Mutating a minibinder against a retroviral aspartyl protease

The target is a retroviral aspartyl protease from the TACK group.

Target sequence: MARRVVGGVGLRTEAKSISVEALFDTGVTKSYLSSRLADELGYVKYREPRKVMLAVENMEGLVIGYITAGVMINGCELPLEHTFGVVEGLRHNVIIGMDIMEPYDIELDVREGKVKFRRFPPTLEIV

Starting binder, the first reference: EIVERFKSVEDLREGAGELAELLKEKKRKPSQERLRIIVEEVGKSEEAIEILRKIFKEAGWSRMLEYMLRIALQ

Backbone model:
Amino acid sequence: MARRVVGGVGLRTEAKSISVEALFDTGVTKSYLSSRLADELGYVKYREPRKVMLAVENMEGLVIGYITAGVMINGCELPLEHTFGVVEGLRHNVIIGMDIMEPYDIELDVREGKVKFRRFPPTLEIV
Amino acid sequence: EIVERFKSVEDLREGAGELAELLKEKKRKPSQERLRIIVEEVGKSEEAIEILRKIFKEAGWSRMLEYMLRIALQ
């Protein structure tokens, strides 16, 4: 069963660092960023935009580019930079999908509305 | 570009040390997306997957590799 939690995320590019609300969604594989936010941060445009189905947005989305950023969750910078698909007209500022949550073992506590690291600090090692 | 460097198992054999060093750097290491592209391109044989596992284990990134391999098989 897909889980969704709203939480804060820090995004860092060469140009700037920002903090915004993100939707964390275990039903989404790829992480996305709104074109509104990407315009502010700077992004790489695709020559050929791609259509995707965004069930959480109840819409077909158009991925027009990508942005690679450092990601901070719960005060911790994740070990890798991560690439977000930039979507025209995305209603959420950021959607954090399983491409970020699964490798870092990030869990969503829907009852408490919290984003949690199962292992702290976040790690990419297999124990 | 790092993606262009690694397109086959032969590239992995030749450049495994180079990739391992890149994963250990604190600055200018590849992003998750760049690594995913490499893994999808070269992770098609058992030999390539074993080389990748050694490289990623050395860097402490085994969870990231296993995620990428699972997605590539879908």
């Amino acid at each position: 069963m897909a889980r969704r939690v709203v939480g804060g995320v820090g995004l860092r590019t060469e140009a700037k660092s920002i903090s915004v609300e993100a939707l964390f969604d275990t039903g989404v594989t790829k992480s996305y960023l709104s074109s509104r936010l990407a315009d502010e941060l700077g992004y790489v445009k695709y020559r050929e935009p791609r259509k995707v189905m965004l069930a959480v947005e109840n819409m077909e989305g158009l991925v027009i580019g990508y942005i690679t950023a450092g990601v901070m969750i719960n005060g911790c910078e994740l070990p890798l930079e991560h690439t977000f698909g930039v979507v025209e007209g995305l209603r959420h500022n950021v959607i954090i999908g399983m491409d970020i949550m699964e490798p870092y073992d990030i869990e969503l506590d829907v009852r408490e509305g919290k984003v949690k690291f199962r292992r702290f600090p976040p790690t990419l090692e297999i124990v | 570009e790092i993606v262009e460097r690694f397109k086959s198992v032969e590239d992995l054999r030749e450049g495994a040390g180079e990739l391992a060093e890149l994963l250990k750097e604190k600055k200018r290491k590849p992003s998750q997306e760049r690594l995913r592209i490499i893994v999808e391109e070269v992770g098609k044989s058992e030999e390539a997957i074993e080389i990748l596992r050694k490289i990623f284990k050395e860097a402490g990134w085994s969870r990231m590799l296993e995620y990428m391999l699972r997605i590539a098989l879908q």

All structures and binding outcomes here are predicted from modelled complexes, not measured.

Problem: Does changing the binder's Arg63 to Lys and Ile71 to Glu make it stick better?

Solution: No, predicted binding stays roughly where it was, and the reference is kept. Lys63 retains the salt bridge to target Asp105 and the backbone hydrogen bond with target Leu124, but loses arginine's hydrogen bonds to the backbone of target Glu102 and Pro103. Binder Glu71 only grazes target Thr29. Keeping the positive charge may cushion the change.

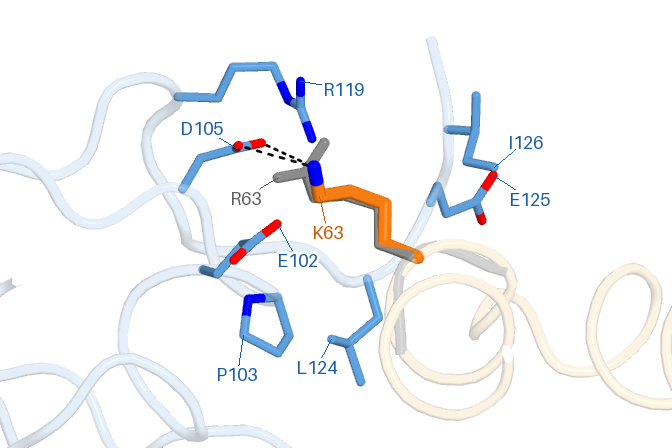
Arg63 to Lys, with the old side chain gray, the new one orange and target residues, including Asp105 and Leu124, blue. Here and below, any dashes link polar atoms that lie close in one sampled model; only those that persist from model to model count as bonds in the text.

Problem: Consider Gln32 to His, Glu33 to Leu and Arg63 to Val. Do they raise, lower or preserve binding?

Solution: They lower predicted binding, and the mutant cannot be placed reliably. In the reference, Gln32 hydrogen-bonds to target Glu81, His82 and Asp99, while binder Glu33 is peripheral. Valine cannot form a salt bridge with target Asp105, though any of the three mutations could contribute.

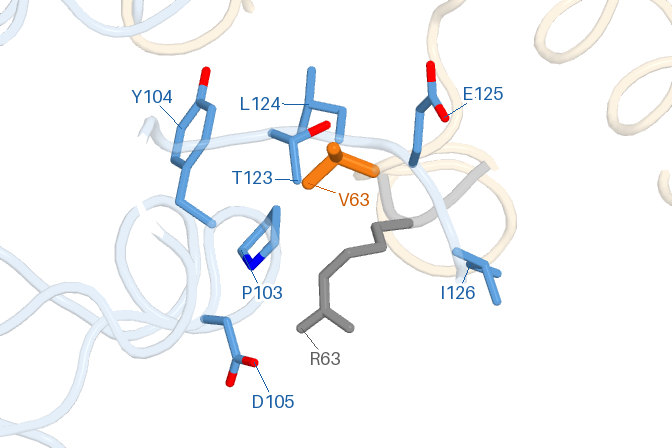
Arg63 to Val, overlaid on the reference pose near target Pro103 and Asp105.

Problem: How would binding shift if the binder took on Gln32 to Ser, Tyr67 to Phe and Arg70 to Gln?

Solution: It is predicted to weaken, with no dependable binding pose. The reference's Tyr67 rests against target Asp99, Glu102 and Pro103, and its Arg70 forms a salt bridge with that glutamate. Removing the hydroxyl and the charge while shortening residue 32 plausibly costs polar interactions.

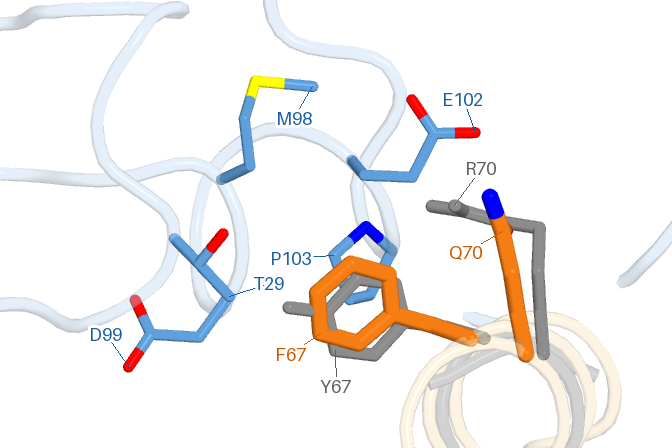
Tyr67 to Phe and Arg70 to Gln, near target Asp99, Glu102 and Pro103.

Problem: Is the mutant with Ser31 to Gly, Gln32 to Ser and Glu33 to Val predicted to bind more strongly?

Solution: No, it is predicted to bind more weakly, and its placement is uncertain. Binder Ser31 normally lies against target Glu81. Glycine may loosen this loop, and serine may be too short to reproduce glutamine's side-chain contacts.

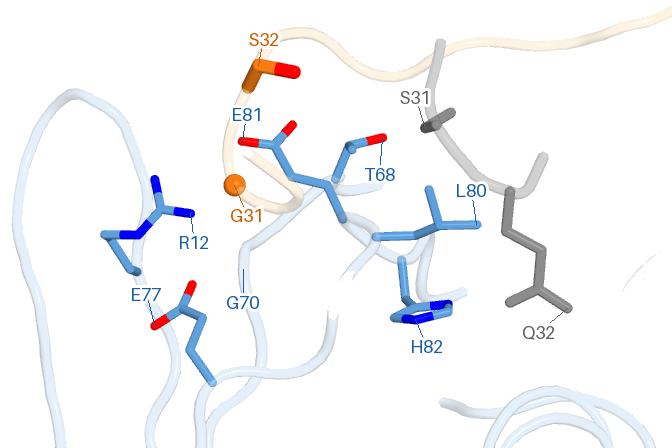
Ser31 to Gly and Gln32 to Ser, overlaid on the reference pose near target Glu81 and His82.

Problem: Do Lys29 to Arg and Glu46 to Lys make the binder stick better?

Solution: Yes, predicted binding improves greatly, and this mutant becomes the reference. In a binder loop, Lys29 only brushes target Pro79 and Leu80, whereas Arg29 settles against that leucine, perhaps helped by its broad, flat end. Binder residue 46, in helix 3, makes no lasting contact in either form. Hydrogen bonds from binder Gln32 and Arg63 also change, and neither mutation can be credited alone.

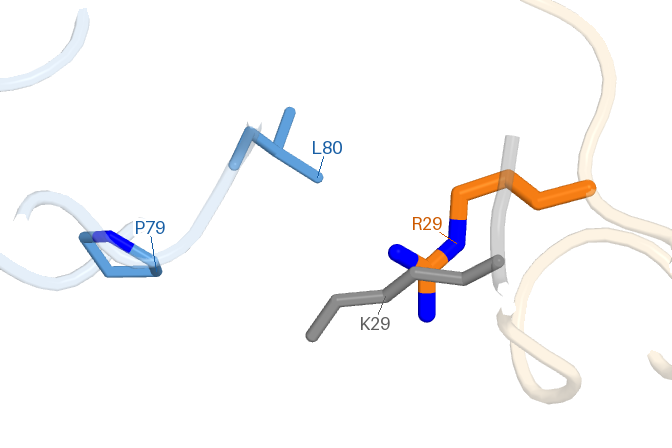
Lys29 to Arg, beside target Pro79 and Leu80.

Problem: Consider Glu66 to Ser and Ile71 to Thr. Do they raise, lower or preserve binding?

Solution: They lower predicted binding. Binder residue 66 loses a faint contact with target Ile126, and binder residue 71 remains off the interface. Other contacts come and go without clearly explaining the result. Serine and threonine both favor helices less, so they may destabilize the binder's helix 4.

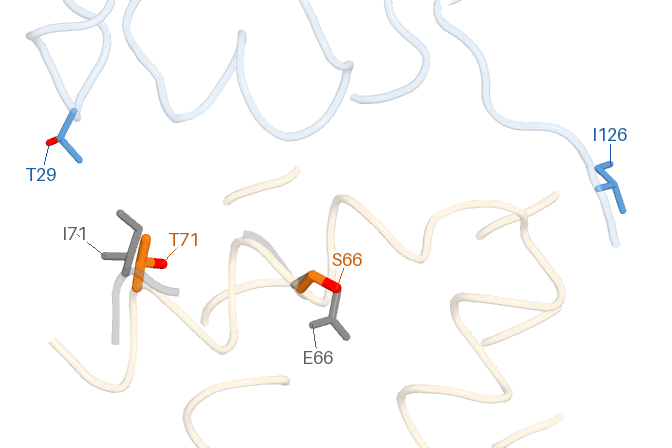
Glu66 to Ser and Ile71 to Thr, with target Thr29 and Ile126.

Problem: How would binding shift with Glu66 to Tyr and Arg70 to Asn?

Solution: It is predicted to weaken sharply, leaving no trustworthy pose. The reference's Arg70 lies against target Glu102 and pairs with its charge, which short, neutral asparagine cannot do. That is a plausible cause, although the bulky tyrosine may also interfere.

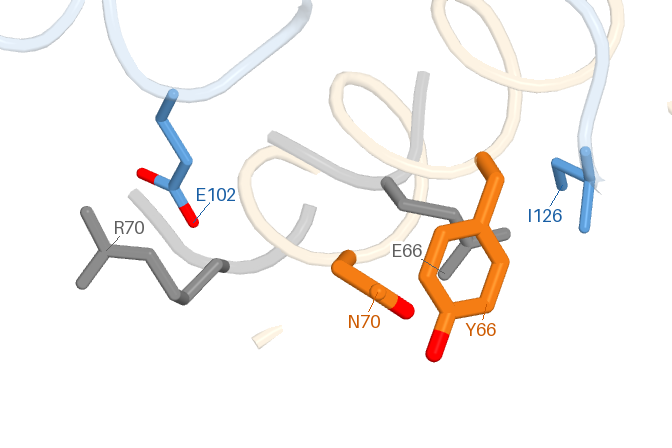
Glu66 to Tyr and Arg70 to Asn, with target Glu102 and Ile126.

Problem: Is the mutant with Arg28 to Asn and Ser62 to Glu predicted to bind more strongly?

Solution: Yes, it is predicted to bind more strongly and becomes the reference. Glu62 keeps serine's backbone hydrogen bond with target Leu124 and its packing against target Ile126, and adds a hydrogen bond to that isoleucine's backbone. This bond may help, but so may the mutation at binder position 28, despite its lack of stable target contacts.

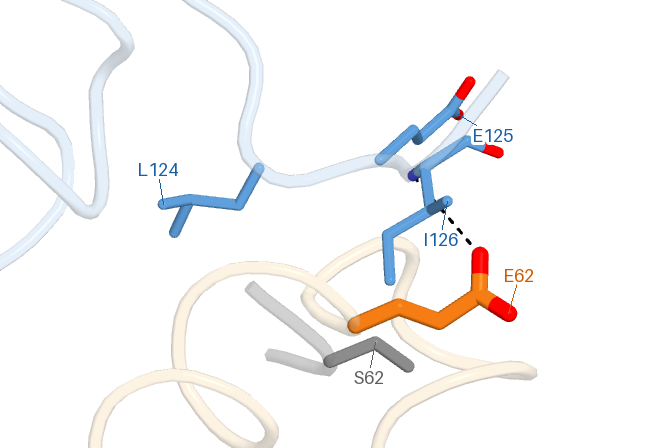
Ser62 to Glu, beside target Leu124, Glu125 and Ile126.

Problem: Do Arg63 to Tyr and Arg70 to Lys make the binder stick better?

Solution: No, predicted binding is much worse, and the complex is poorly defined. Tyrosine is large but lacks the charge that pairs with target Asp105. Lysine stays positive, yet may reach target Glu102 less easily than arginine does.

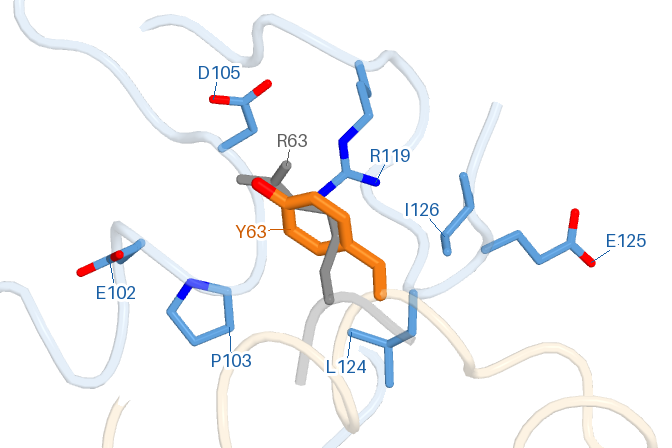
Arg63 to Tyr, near target Pro103, Asp105 and Leu124.

Problem: Consider Arg29 to Pro and Arg63 to Val. Do they raise, lower or preserve binding?

Solution: They lower predicted binding greatly, and no convincing pose emerges. The reference's Arg29 lies along target Leu80 and hydrogen-bonds to the backbone of target Pro79. Proline can donate no such bond and restricts the loop, while valine again removes the charge facing target Asp105.

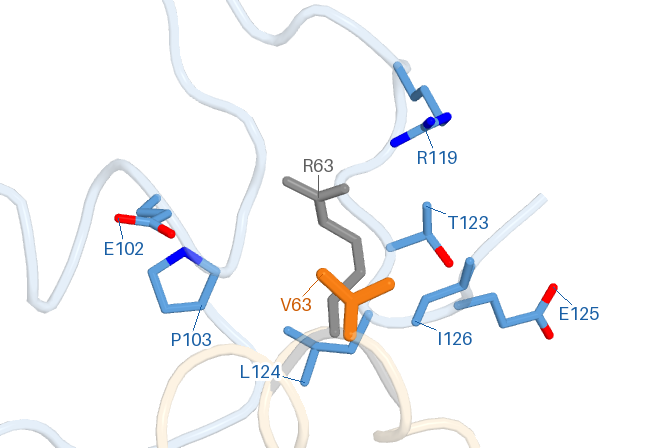
Arg63 to Val, overlaid on the reference pose near target Pro103 and Leu124.

Problem: How would binding shift with Gly17 to Asp, Lys24 to Arg and Arg63 to Lys?

Solution: It is predicted to weaken. Lys63 keeps the salt bridge to target Asp105 but gives up the hydrogen bonds to target Glu102 and Pro103. Binder residues 17 and 24, in helix 1, stay off the interface. Since Lys63 is tolerated in the first mutant, the accompanying mutations or the different reference may matter.

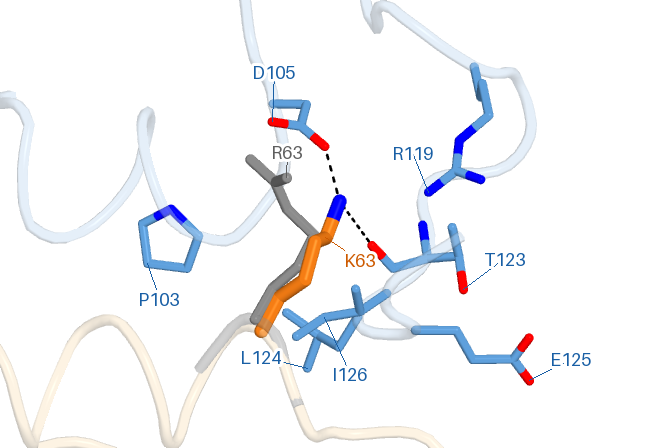
Arg63 to Lys, near target Pro103, Asp105 and Leu124.

Problem: Is the mutant with Gln32 to Lys and Tyr67 to Asn predicted to bind more strongly?

Solution: No, it is predicted to bind far more weakly, without a settled pose. Glutamine's amide, beside target His82 and Asp99, can donate and accept hydrogen bonds, whereas lysine's side chain only donates. Asparagine lacks the ring that covers target Pro103. Both losses could contribute.

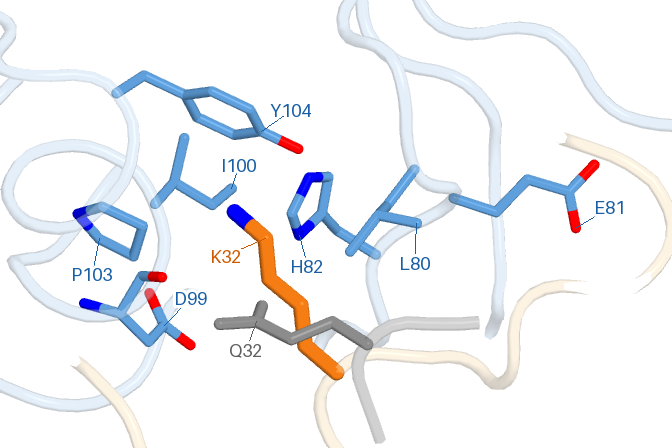
Gln32 to Lys, overlaid on the reference pose near target His82 and Asp99.

Problem: Do Gln32 to Asn and Glu62 to Ser make the binder stick better?

Solution: No, predicted binding falls steeply, and the binder's position becomes uncertain. Serine at 62 is compatible with earlier references, so suspicion falls on Asn32. It keeps the amide but is one carbon shorter, perhaps too short to bridge target His82 and the backbone of target Asp99.

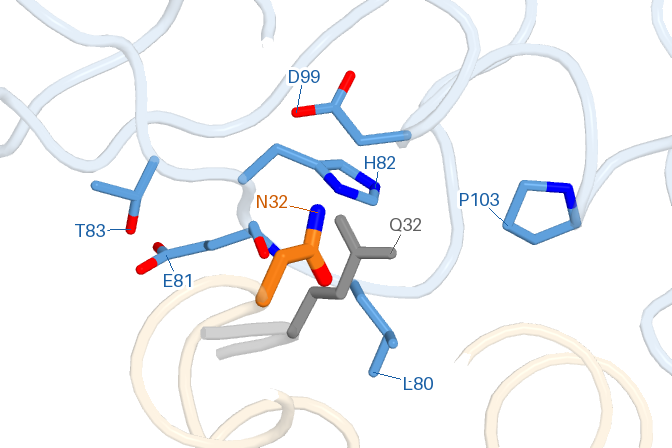
Gln32 to Asn, overlaid on the reference pose near target Glu81, His82 and Asp99.

Problem: Consider Leu35 to Lys and Met64 to Phe. Do they raise, lower or preserve binding?

Solution: They lower predicted binding greatly, with no reliable complex. The reference's Leu35 and Met64 both touch target Leu80, and the methionine also meets target Pro103 and Leu124. Lysine would bring charge to this hydrophobic patch, and rigid phenylalanine may not fit where flexible methionine does.

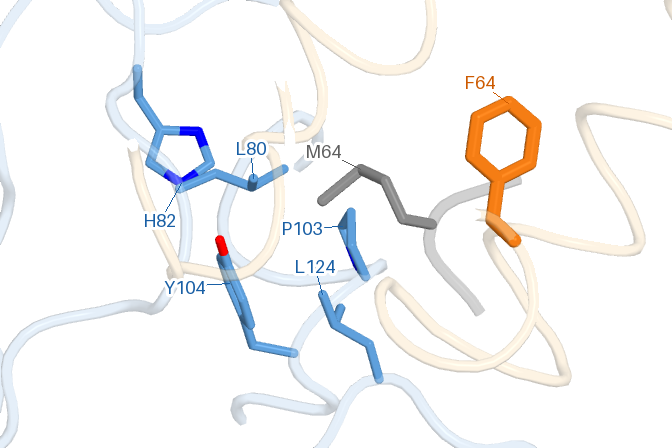
Met64 to Phe, overlaid on the reference pose near target Leu80, Pro103 and Leu124.

Problem: How would binding shift with Arg63 to Glu and Arg70 to Asn?

Solution: It is predicted to weaken severely, and the pose is unresolved. The mutant lacks both arginines that form salt bridges with target Asp105 and Glu102. Its new glutamate would probably also be repelled by this acidic surface.

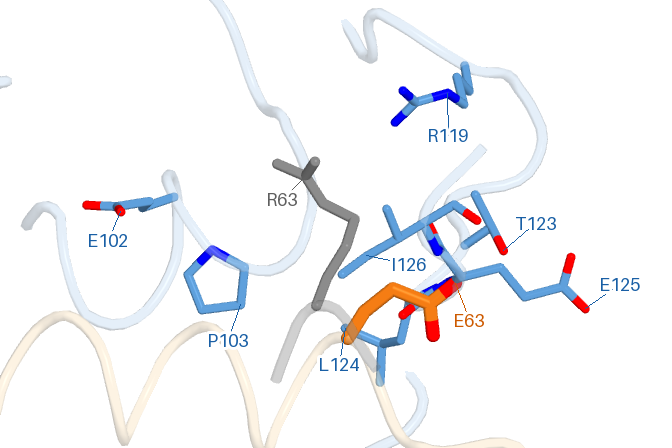
Arg63 to Glu, overlaid on the reference pose near target Glu102 and Glu125.

Problem: Is the mutant with Gly43 to Ala, Glu62 to Ser and Met68 to Leu predicted to bind more strongly?

Solution: Yes, it is predicted to bind more strongly and becomes the reference. Ser62 loses the hydrogen bond to target Ile126 but keeps its other contacts, so that bond appears dispensable. Binder residues 43, in a loop, and 68, in helix 4, have no persistent target contacts before or after. The contacts do not explain the gain, which might reflect a steadier binder fold.

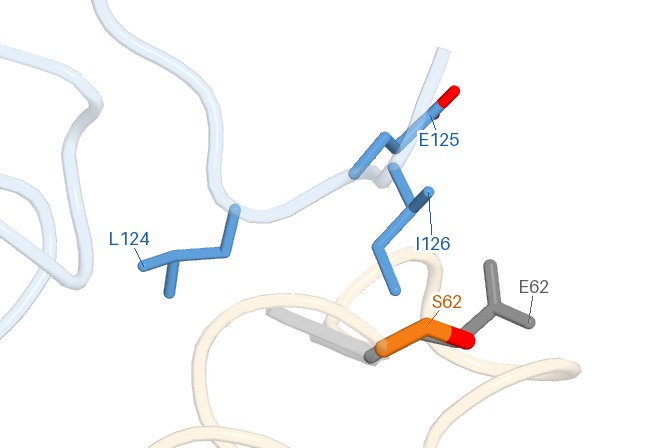
Glu62 to Ser, beside target Leu124, Glu125 and Ile126.

Problem: Do Lys24 to Arg and Arg34 to Ser make the binder stick better?

Solution: No, predicted binding is much worse. Neither position engages the target steadily in either form, yet binder Ser31 loses its packing against target Glu81. Binder Gln32 also loses its backbone hydrogen bond with that glutamate and its packing against target His82. This suggests an indirect disturbance at the start of helix 2.

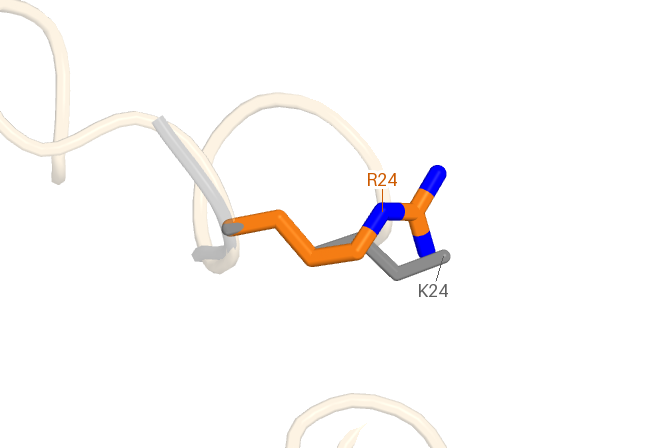
Lys24 to Arg, with the old binder overlaid on the new pose and no target residue close enough to draw.

The best design carries Arg28 to Asn, Lys29 to Arg, Gly43 to Ala, Glu46 to Lys and Met68 to Leu. It has a confidently modelled interface and is predicted to bind far better than the start.

Final sequence: EIVERFKSVEDLREGAGELAELLKEKKNRPSQERLRIIVEEVAKSKEAIEILRKIFKEAGWSRMLEYLLRIALQ

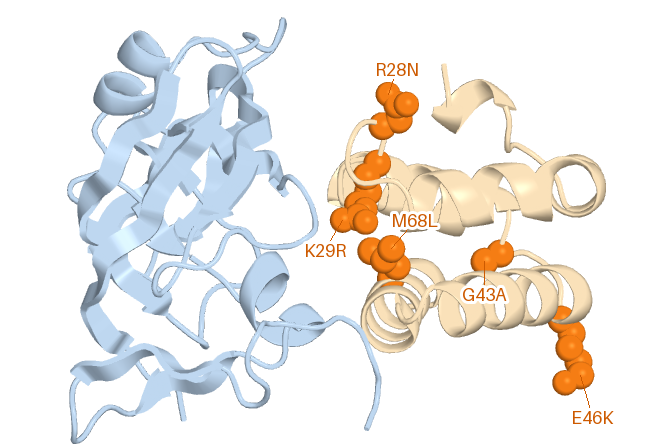
The final complex, with the target pale blue, the binder pale orange and side chains that differ from the start as orange spheres.

The predictions favor a binder that covers target Leu80, Pro103 and Leu124 with hydrophobic and aromatic side chains, here Leu35, Trp61, Met64 and Tyr67. They favor arginine at binder positions 63 and 70, paired with target Asp105 and Glu102, and at binder position 29, against target Leu80. Binder position 32 appears to need glutamine's amide and full length. Binder Gly60 and Ser62 make backbone hydrogen bonds with target Glu125 and Leu124, and glutamate can replace that serine.

The predictions disfavor mutants that remove either salt bridge, replace Gln32, or bring charge and rigid bulk to the hydrophobic patch. These preferences are inferred from mutations made in groups. Positions off the interface also deserve care, since changing only those can sharply weaken predicted binding.